# Nanobody edits against ribosomal protein eL20

The target is large ribosomal subunit protein eL20 from Methanococcus maripaludis.

Target sequence: MAKIVRIKGEIVGKDEPMVFTKEYNVLKENDALETMYSEIGSKHAVKRANIKVVEISEISVEEIQSPILKKTLEMN

Starting nanobody, numbered sequentially along the chain: EVQLVESGGGLVQPGGSLRLSCAASGFTIRNVAMSWVRQAPGKGLEWIGVIWVGGETDYNPSLKSLVTISRDNSKNTLYLQMNSLRAEDTATYYCARGKAYGGGNPLEGIDIWGQGTTVTVSS

Predicted complex (target, then binder):
């Protein structure tokens, strides 16, 4: 069964820390983590070791904050 | 109800070791960053370290050689191992949910605090 996984994280390094929140519609929690690592690593040119996960949770559709994910789920 | 309950504090001789425990209830510690913080008498709060969701740890550089943070996800329990204790390590030690890491106010990411357990290092 698909679930909505929210990941709150932080990119660490020499510069000031950058925080992010990502929400994914996935079958397994690990799929969300792998997608997050790939997306954040590619977009910000950072190594996986510099991406720290602060919180991971399963959320309801009503709790979704990502506008793109809300729109994607509504179109279905 | 979300709770953090520390235990394992007490009197210890200089040079001694002590392991503190923090039992969590109302949430799963594996899913959130967890921190240890301490407060010496009459002093401000001092960050000790953090364990991230993935199990990696980061420590206050001044304490890194003396402390180890670990967790047992099956017992929902966080641990702080302290070695080579000195009189200046006398403090109340708090388990906290959230991160206490980085610049600015390092404690700003903490949303739940335990009641603390007191460690006294004295001969």
């Amino acid at each position: 069964m698909a679930k909505i996984v929210r990941i709150k994280g932080e990119i660490v390094g020499k510069d000031e820390p950058m925080v992010f929140t990502k929400e994914y519609n996935v079958l397994k929690e690990n799929d969300a983590l792998e997608t997050m690592y790939s997306e954040i690593g590619s977009k910000h040119a950072v190594k996986r070791a510099n991406i720290k996960v602060v919180e991971i949770s399963e959320i309801s559709v009503e709790e979704i904050q990502s506008p793109i994910l809300k729109k994607t789920l509504e179109m279905n | 109800e979300v709770q953090l309950v520390e235990s394992g504090g007490g009197l210890v001789q200089p040079g001694g070791s002590l392991r503190l425990s923090c039992a969590a209830s109302g949430f799963t510690i594996r899913n959130v960053a967890m921190s240890w913080v301490r407060q010496a008498p009459g002093k401000g709060l001092e960050w000790i370290g953090v364990i991230w969701v993935g199990g990696e740890t980061d420590y206050n550089p001044s304490l890194k050689s003396l402390v180890t943070i670990s967790r047992d996800n099956s017992k929902n329990t966080l641990y702080l191992q302290m070695n080579s204790l000195r009189a200046e390590d006398t403090a109340t030690y708090y388990c906290a949910r959230g991160k206490a890491y980085g610049g600015g106010n390092p404690l700003e990411g903490i949303d739940i605090w335990g009641q603390g357990t007191t460690v006294t290092v004295s001969s």

All structures and outcomes here are computed predictions, and none has been measured in an experiment.

## CDR2 and the base of CDR3

What does E56N/G98K do to the starting design?

Result: The calculation slightly favors this mutant, which becomes the baseline. Binder E56 gives up a salt bridge with target K52, and the new N56 and K98 only graze the target. Binder K99 moves its salt bridge from target E10 to E55, while binder V53 and Y101 gain packing against target I56 and E10, respectively. The benefit may lie in these indirect shifts, but neither edit can be credited alone.

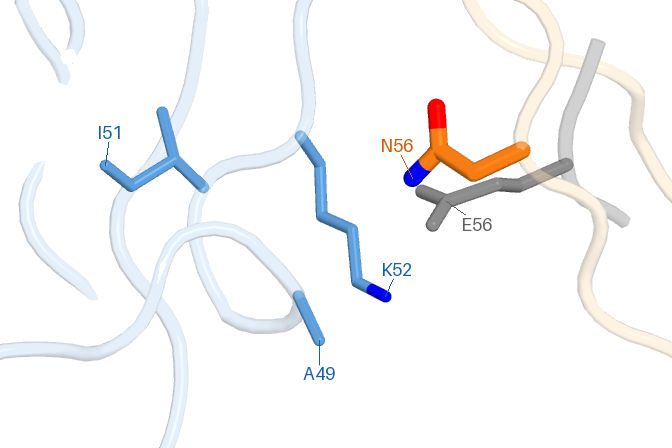
E56N near target I51 and K52, with the old side chain gray, the new one orange and target residues blue. Only one of the repeated predictions is pictured each time, with dashes for its possible hydrogen bonds; the text counts only contacts that most of the models share.

How does W52Y fare in CDR2?

Result: It is disfavored. Tryptophan lies against target K52 and V54, whereas the smaller tyrosine meets target K52 and V53. Binder Y101 also shifts, from target V12 and K52 to P17 and V19. Losing cover over hydrophobic target V54 may be the cost in this setting.

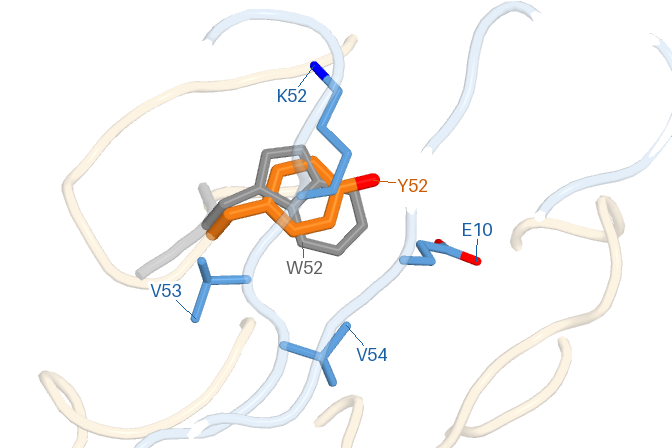
W52Y beside target K52, V53 and V54.

What about the neighboring edit V53L?

Result: The calculation strongly disfavors it. Binder V53 hydrogen-bonds backbone to backbone with target V53 and rests along the target strand from V53 to I56. With leucine, no reliable binding arrangement is predicted. Valine's compact, beta-branched shape probably suits this strand pairing better.

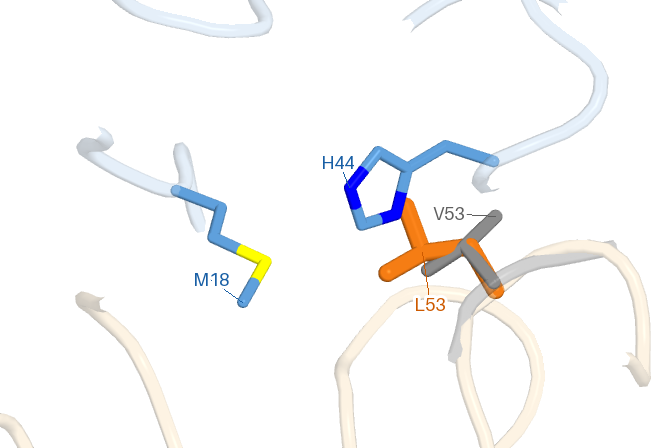
V53L with target M18 and H44, the old binder overlaid on the new pose.

## Across the three binding loops

What happens with N31Y/G103H?

Result: The calculation is indifferent, so the baseline stays. Binder Y31 keeps asparagine's backbone bond and packing with target I56 and adds a hydrogen bond to target E29. Binder H103 bonds to the backbone of target K14 and D15, where glycine only brushed E10. These gains may be offset by the loss of binder R30's salt bridge to target E29 and of binder A33's packing against target V54.

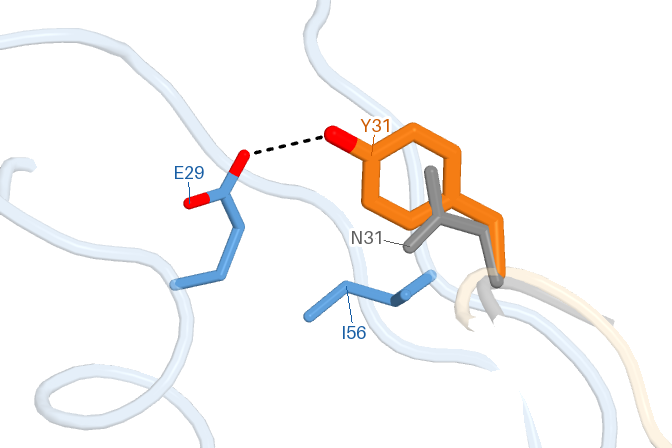
N31Y beside target E29 and I56.

How does V32L/G102Y compare?

Result: It comes out about level and is not kept. Leucine meets target E55 just as valine does. Binder Y102 replaces glycine's faint touch on target E10 with packing and a backbone hydrogen bond, but binder Y101 leaves target E10, V12 and K52 for K8, G9 and V19. This looks like an even exchange.

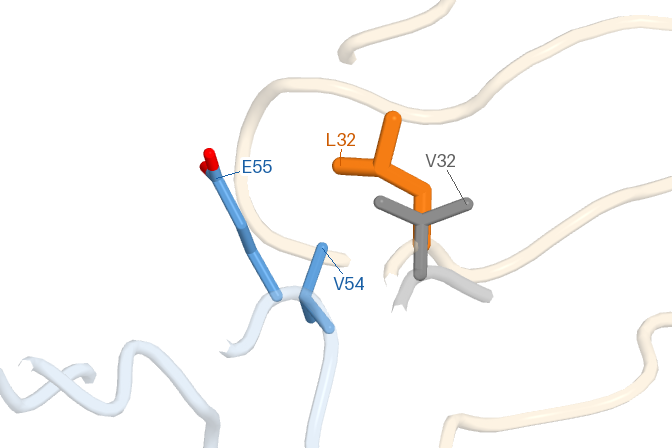
V32L beside target V54 and E55.

What does D58Y do in CDR2?

Result: It is heavily disfavored. In the baseline, binder D58 forms a salt bridge with target K52; with tyrosine, the nanobody cannot be placed with confidence. Since E56 is already gone, the edit may remove an acid this lysine now depends on.

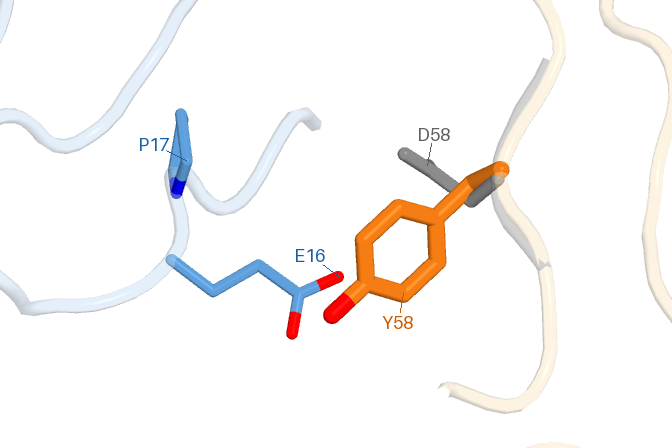
D58Y with target E16 and P17, the old binder overlaid on the new pose.

Where does Y101H/G103F in CDR3 land?

Result: It is neither favored nor disfavored, and the baseline stands. Binder Y101 lies against target E10, V12 and K52. Histidine instead hydrogen-bonds to target E10 and the G9 backbone, and both new rings reach target V19. The new contacts appear to be worth about as much as the old.

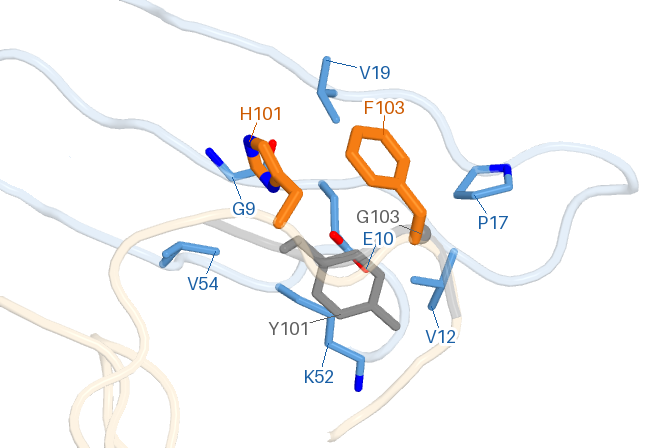
Y101H/G103F among target G9, E10, V12, V19 and K52.

What comes of R30H/V53L?

Result: The calculation strongly disfavors the pair. Binder R30's salt bridge with target E29 and binder V53's strand pairing give way to an uncertain pose. V53L alone does similar damage, so the effect of R30H cannot be read here.

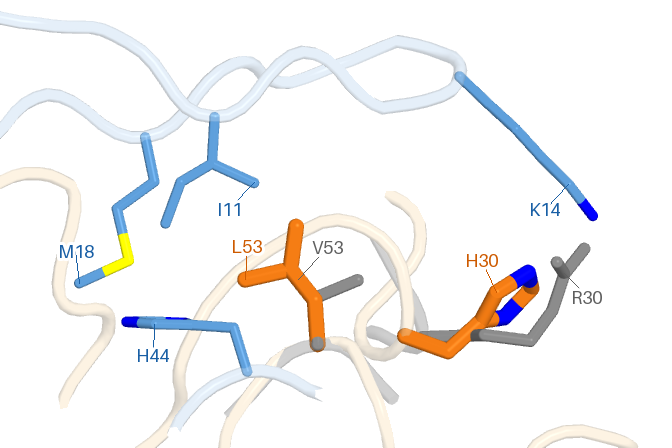
R30H/V53L with target I11, K14, M18 and H44, the old binder overlaid on the new pose.

How does the calculation treat A33I/Y101R/G103H?

Result: It disfavors this mutant by a wide margin. No dependable complex emerges. Binder A33 normally pairs its backbone with target V54 and tucks against that residue, so isoleucine may crowd the site. Losing binder Y101's aromatic packing could also contribute.

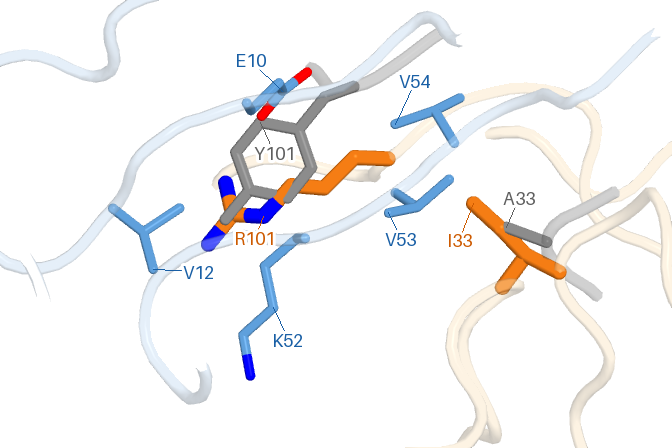
A33I and Y101R with target E10, V12, K52 and V54.

And N31I/A33Q, both in CDR1?

Result: This mutant is strongly disfavored. The original residues make backbone bonds to target I56 and V54, and the edited binder finds no convincing pose. A larger residue at binder position 33 is again a suspect, though it is never tested alone.

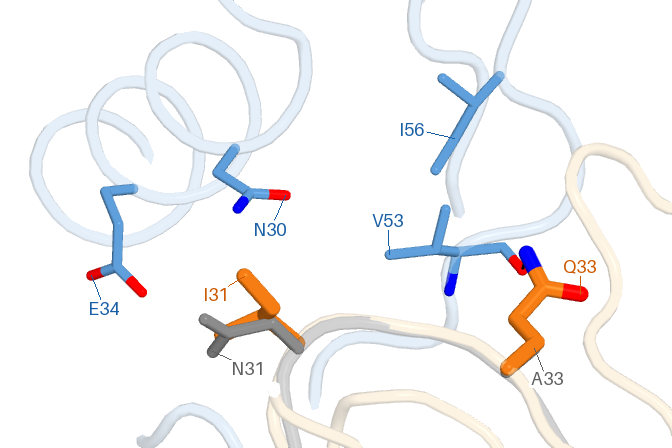
N31I/A33Q with target N30, E34, V53 and I56, the old binder overlaid on the new pose.

## The target's strands and adjoining loop

What follows from A100V/G104R in CDR3?

Result: The calculation favors it, and it becomes the baseline. Binder A100 scarcely reaches target V54, while valine settles against target K8, V19 and V54. Binder R104 makes a salt bridge with target E16, where glycine had no lasting contact. Binder Y101 trades its packing for a backbone bond to target E10. Both hydrophobic filling and charge pairing plausibly help.

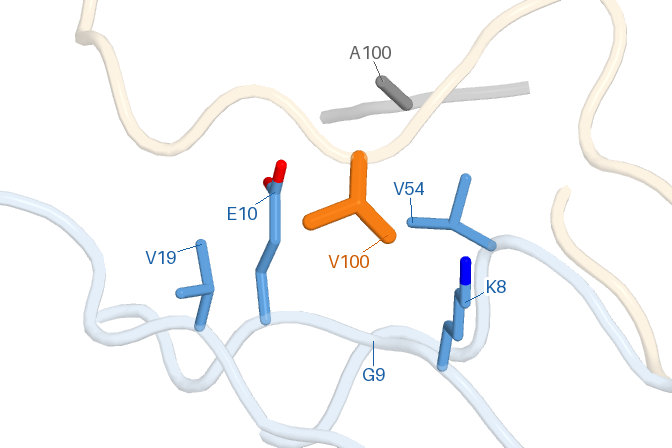
A100V among target K8, V19 and V54.

How does V32T/V53Y perform?

Result: It is disfavored. Binder position 32 stays marginal with either residue. Binder Y53 keeps the backbone bond to target V53 and reaches target E29 and L33, but loses valine's packing against target E55. Binder R104 also leaves target E16 for D15. The added reach apparently fails to make up for valine's fit.

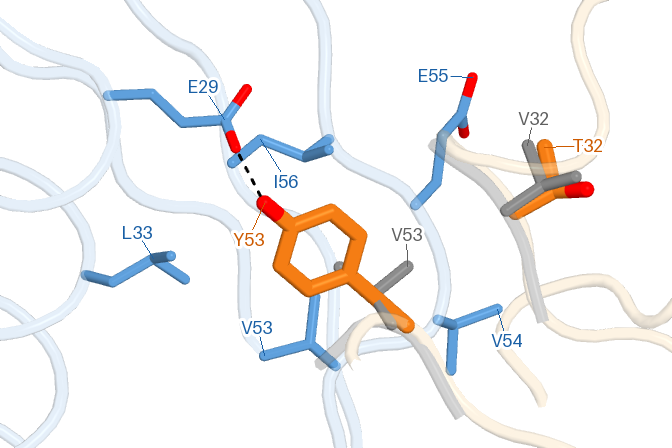
V32T/V53Y with target E29, L33 and V53 through I56.

What is the effect of N31F/K99H/R104Y?

Result: The calculation sharply disfavors it. Binder F31 preserves the contacts with target I56, and position 99 remains peripheral. Binder Y104 meets target K14 and P17 in place of arginine's salt bridge to E16. Binder R30 also loses target E29, and binder V100 loses target K8 and V19. These combined losses probably explain the drop.

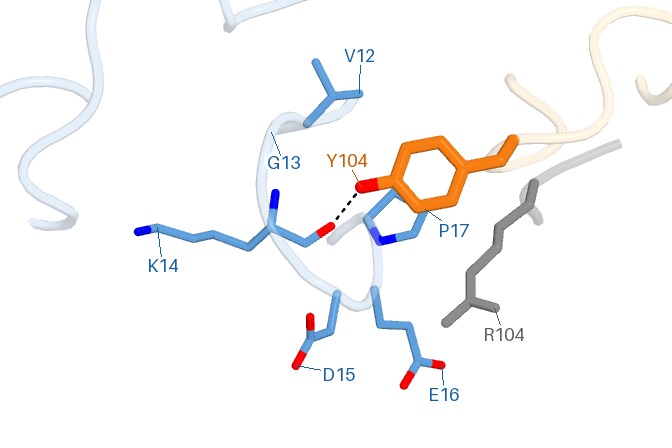
R104Y beside the target loop from G13 to P17.

How does V53W fare?

Result: It is strongly disfavored. Valine's close fit along the target strand is replaced by an unreliable pose. Tryptophan may simply be too large, although tyrosine kept the pairing where the smaller leucine did not, so shape probably matters as well.

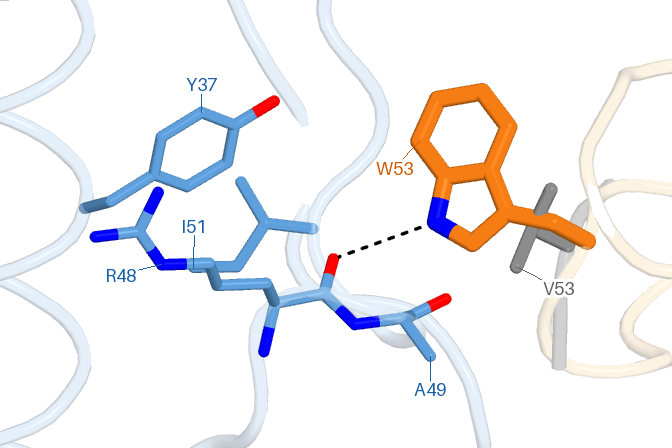
V53W with target Y37, R48, A49 and I51, the old binder overlaid on the new pose.

What does V100P/Y101G do?

Result: The calculation disfavors it. Proline retains target K8 and V54 but misses V19, and binder R104 loses its salt bridge with target E16. Glycine keeps tyrosine's backbone bond to target E10, which makes the rigid proline the likelier cause.

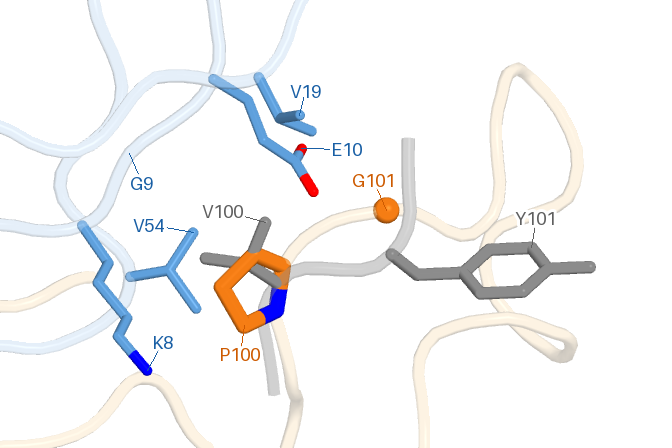
V100P/Y101G with target K8, E10, V19 and V54.

## CDR2 and CDR3 side chains

How does W52Y fare on the present baseline?

Result: It is slightly favored and is carried forward. Tyrosine now keeps both of tryptophan's partners, target K52 and V54, and adds target V53. Binder K98 gains a salt bridge with target E10 and packing against target V54. The same edit was disfavored before A100V/G104R, so its value seems to depend on CDR3.

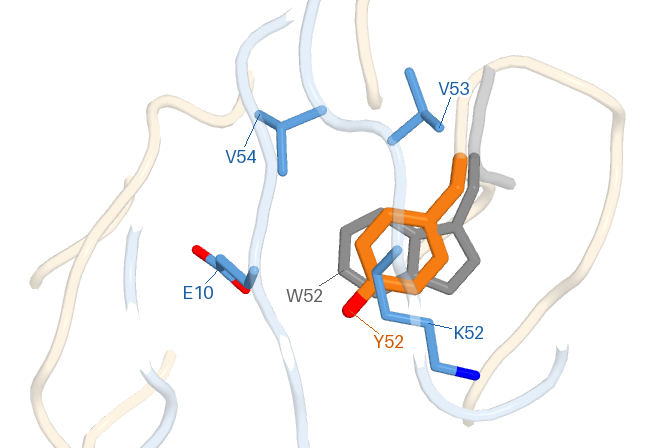
W52Y with target E10, K52, V53 and V54.

What about Y52D at the same position?

Result: The calculation heavily disfavors it. The ring's packing along target K52 to V54 is gone, and no trustworthy pose remains. A short, charged side chain is probably a poor substitute for an aromatic surface, even near a lysine.

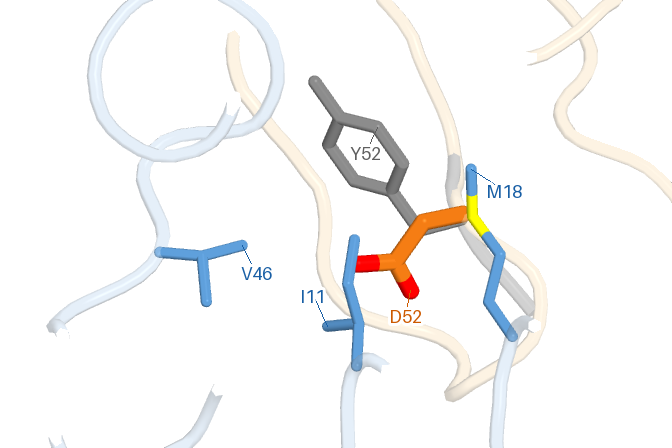
Y52D with target I11, M18 and V46, the old binder overlaid on the new pose.

Where does R104G/D111Y land?

Result: It is disfavored. Glycine gives up arginine's packing against target E16, while binder position 111 has no persistent target contact either way. The lost arginine is the more evident cause, though an indirect effect of D111Y is possible.

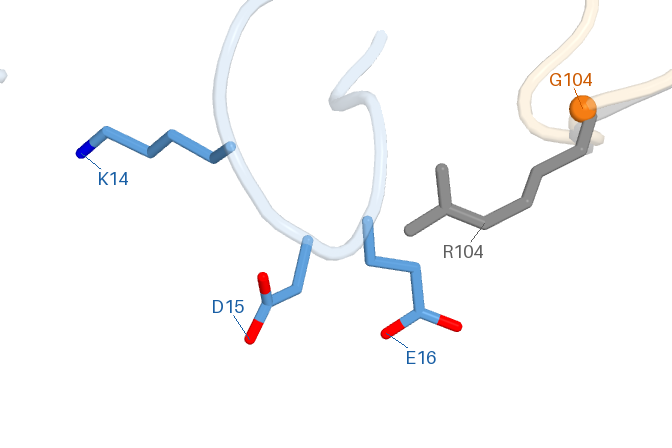
R104G beside target K14, D15 and E16.

What happens with G54V/Y101G/G109A?

Result: The calculation favors this mutant, making it the baseline. Binder V54 reaches L33 on a target helix, a hydrophobic contact that glycine lacked, and binder V53 regains packing against target V54. Binder G101 keeps the backbone bond to target E10, and position 109 still makes no stable contact. G54V is a plausible source of the gain, but it is not isolated.

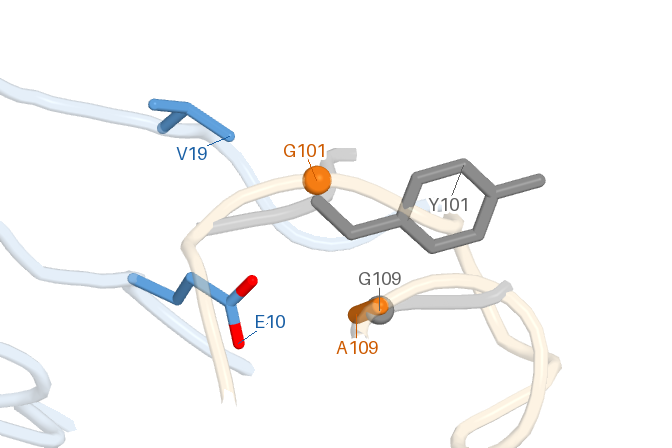
Y101G and G109A with target E10 and V19.

## The whole interface

The best design overall carries W52Y/G54V/E56N/G98K/A100V/Y101G/G104R/G109A. The calculation strongly favors it over the start and predicts its interface with confidence.

Final sequence: EVQLVESGGGLVQPGGSLRLSCAASGFTIRNVAMSWVRQAPGKGLEWIGVIYVVGNTDYNPSLKSLVTISRDNSKNTLYLQMNSLRAEDTATYYCARKKVGGGRNPLEAIDIWGQGTTVTVSS

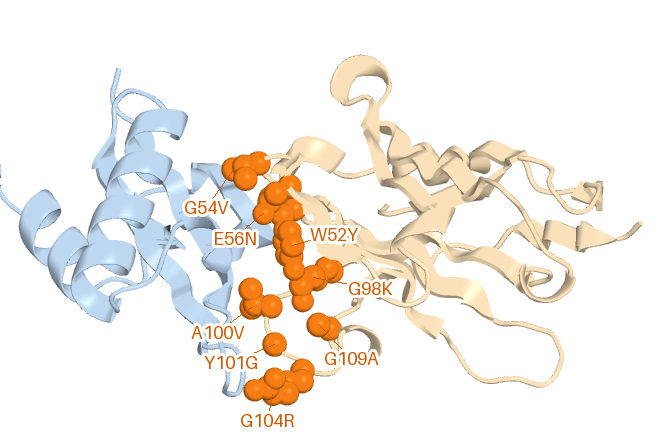
The final complex, with the target pale blue, the binder pale orange and side chains that differ from the start as orange spheres.

The predictions favor a binder whose positions 31, 33 and 53 pair backbones with target I56, V54 and V53, respectively. Binder position 53 does best as valine, position 33 probably needs to stay small, and position 31 can accommodate a ring without losing its backbone bond. Around this core, they favor an aromatic residue at binder 52 and designs with valines at binder 54 and 100, facing target L33 and V19.

At the edges, the favored design pairs binder R30 with target E29, binder D58 with target K52 and binder K98 with target E10, and sets binder R104 against the target's acidic D15 and E16. Binder position 101 appears to need only its backbone.

The predictions argue against enlarging binder 53 or, less certainly, 33. They also discourage aspartate at 52 and tyrosine at 58, and probably proline at 100 or removing the arginine at 104.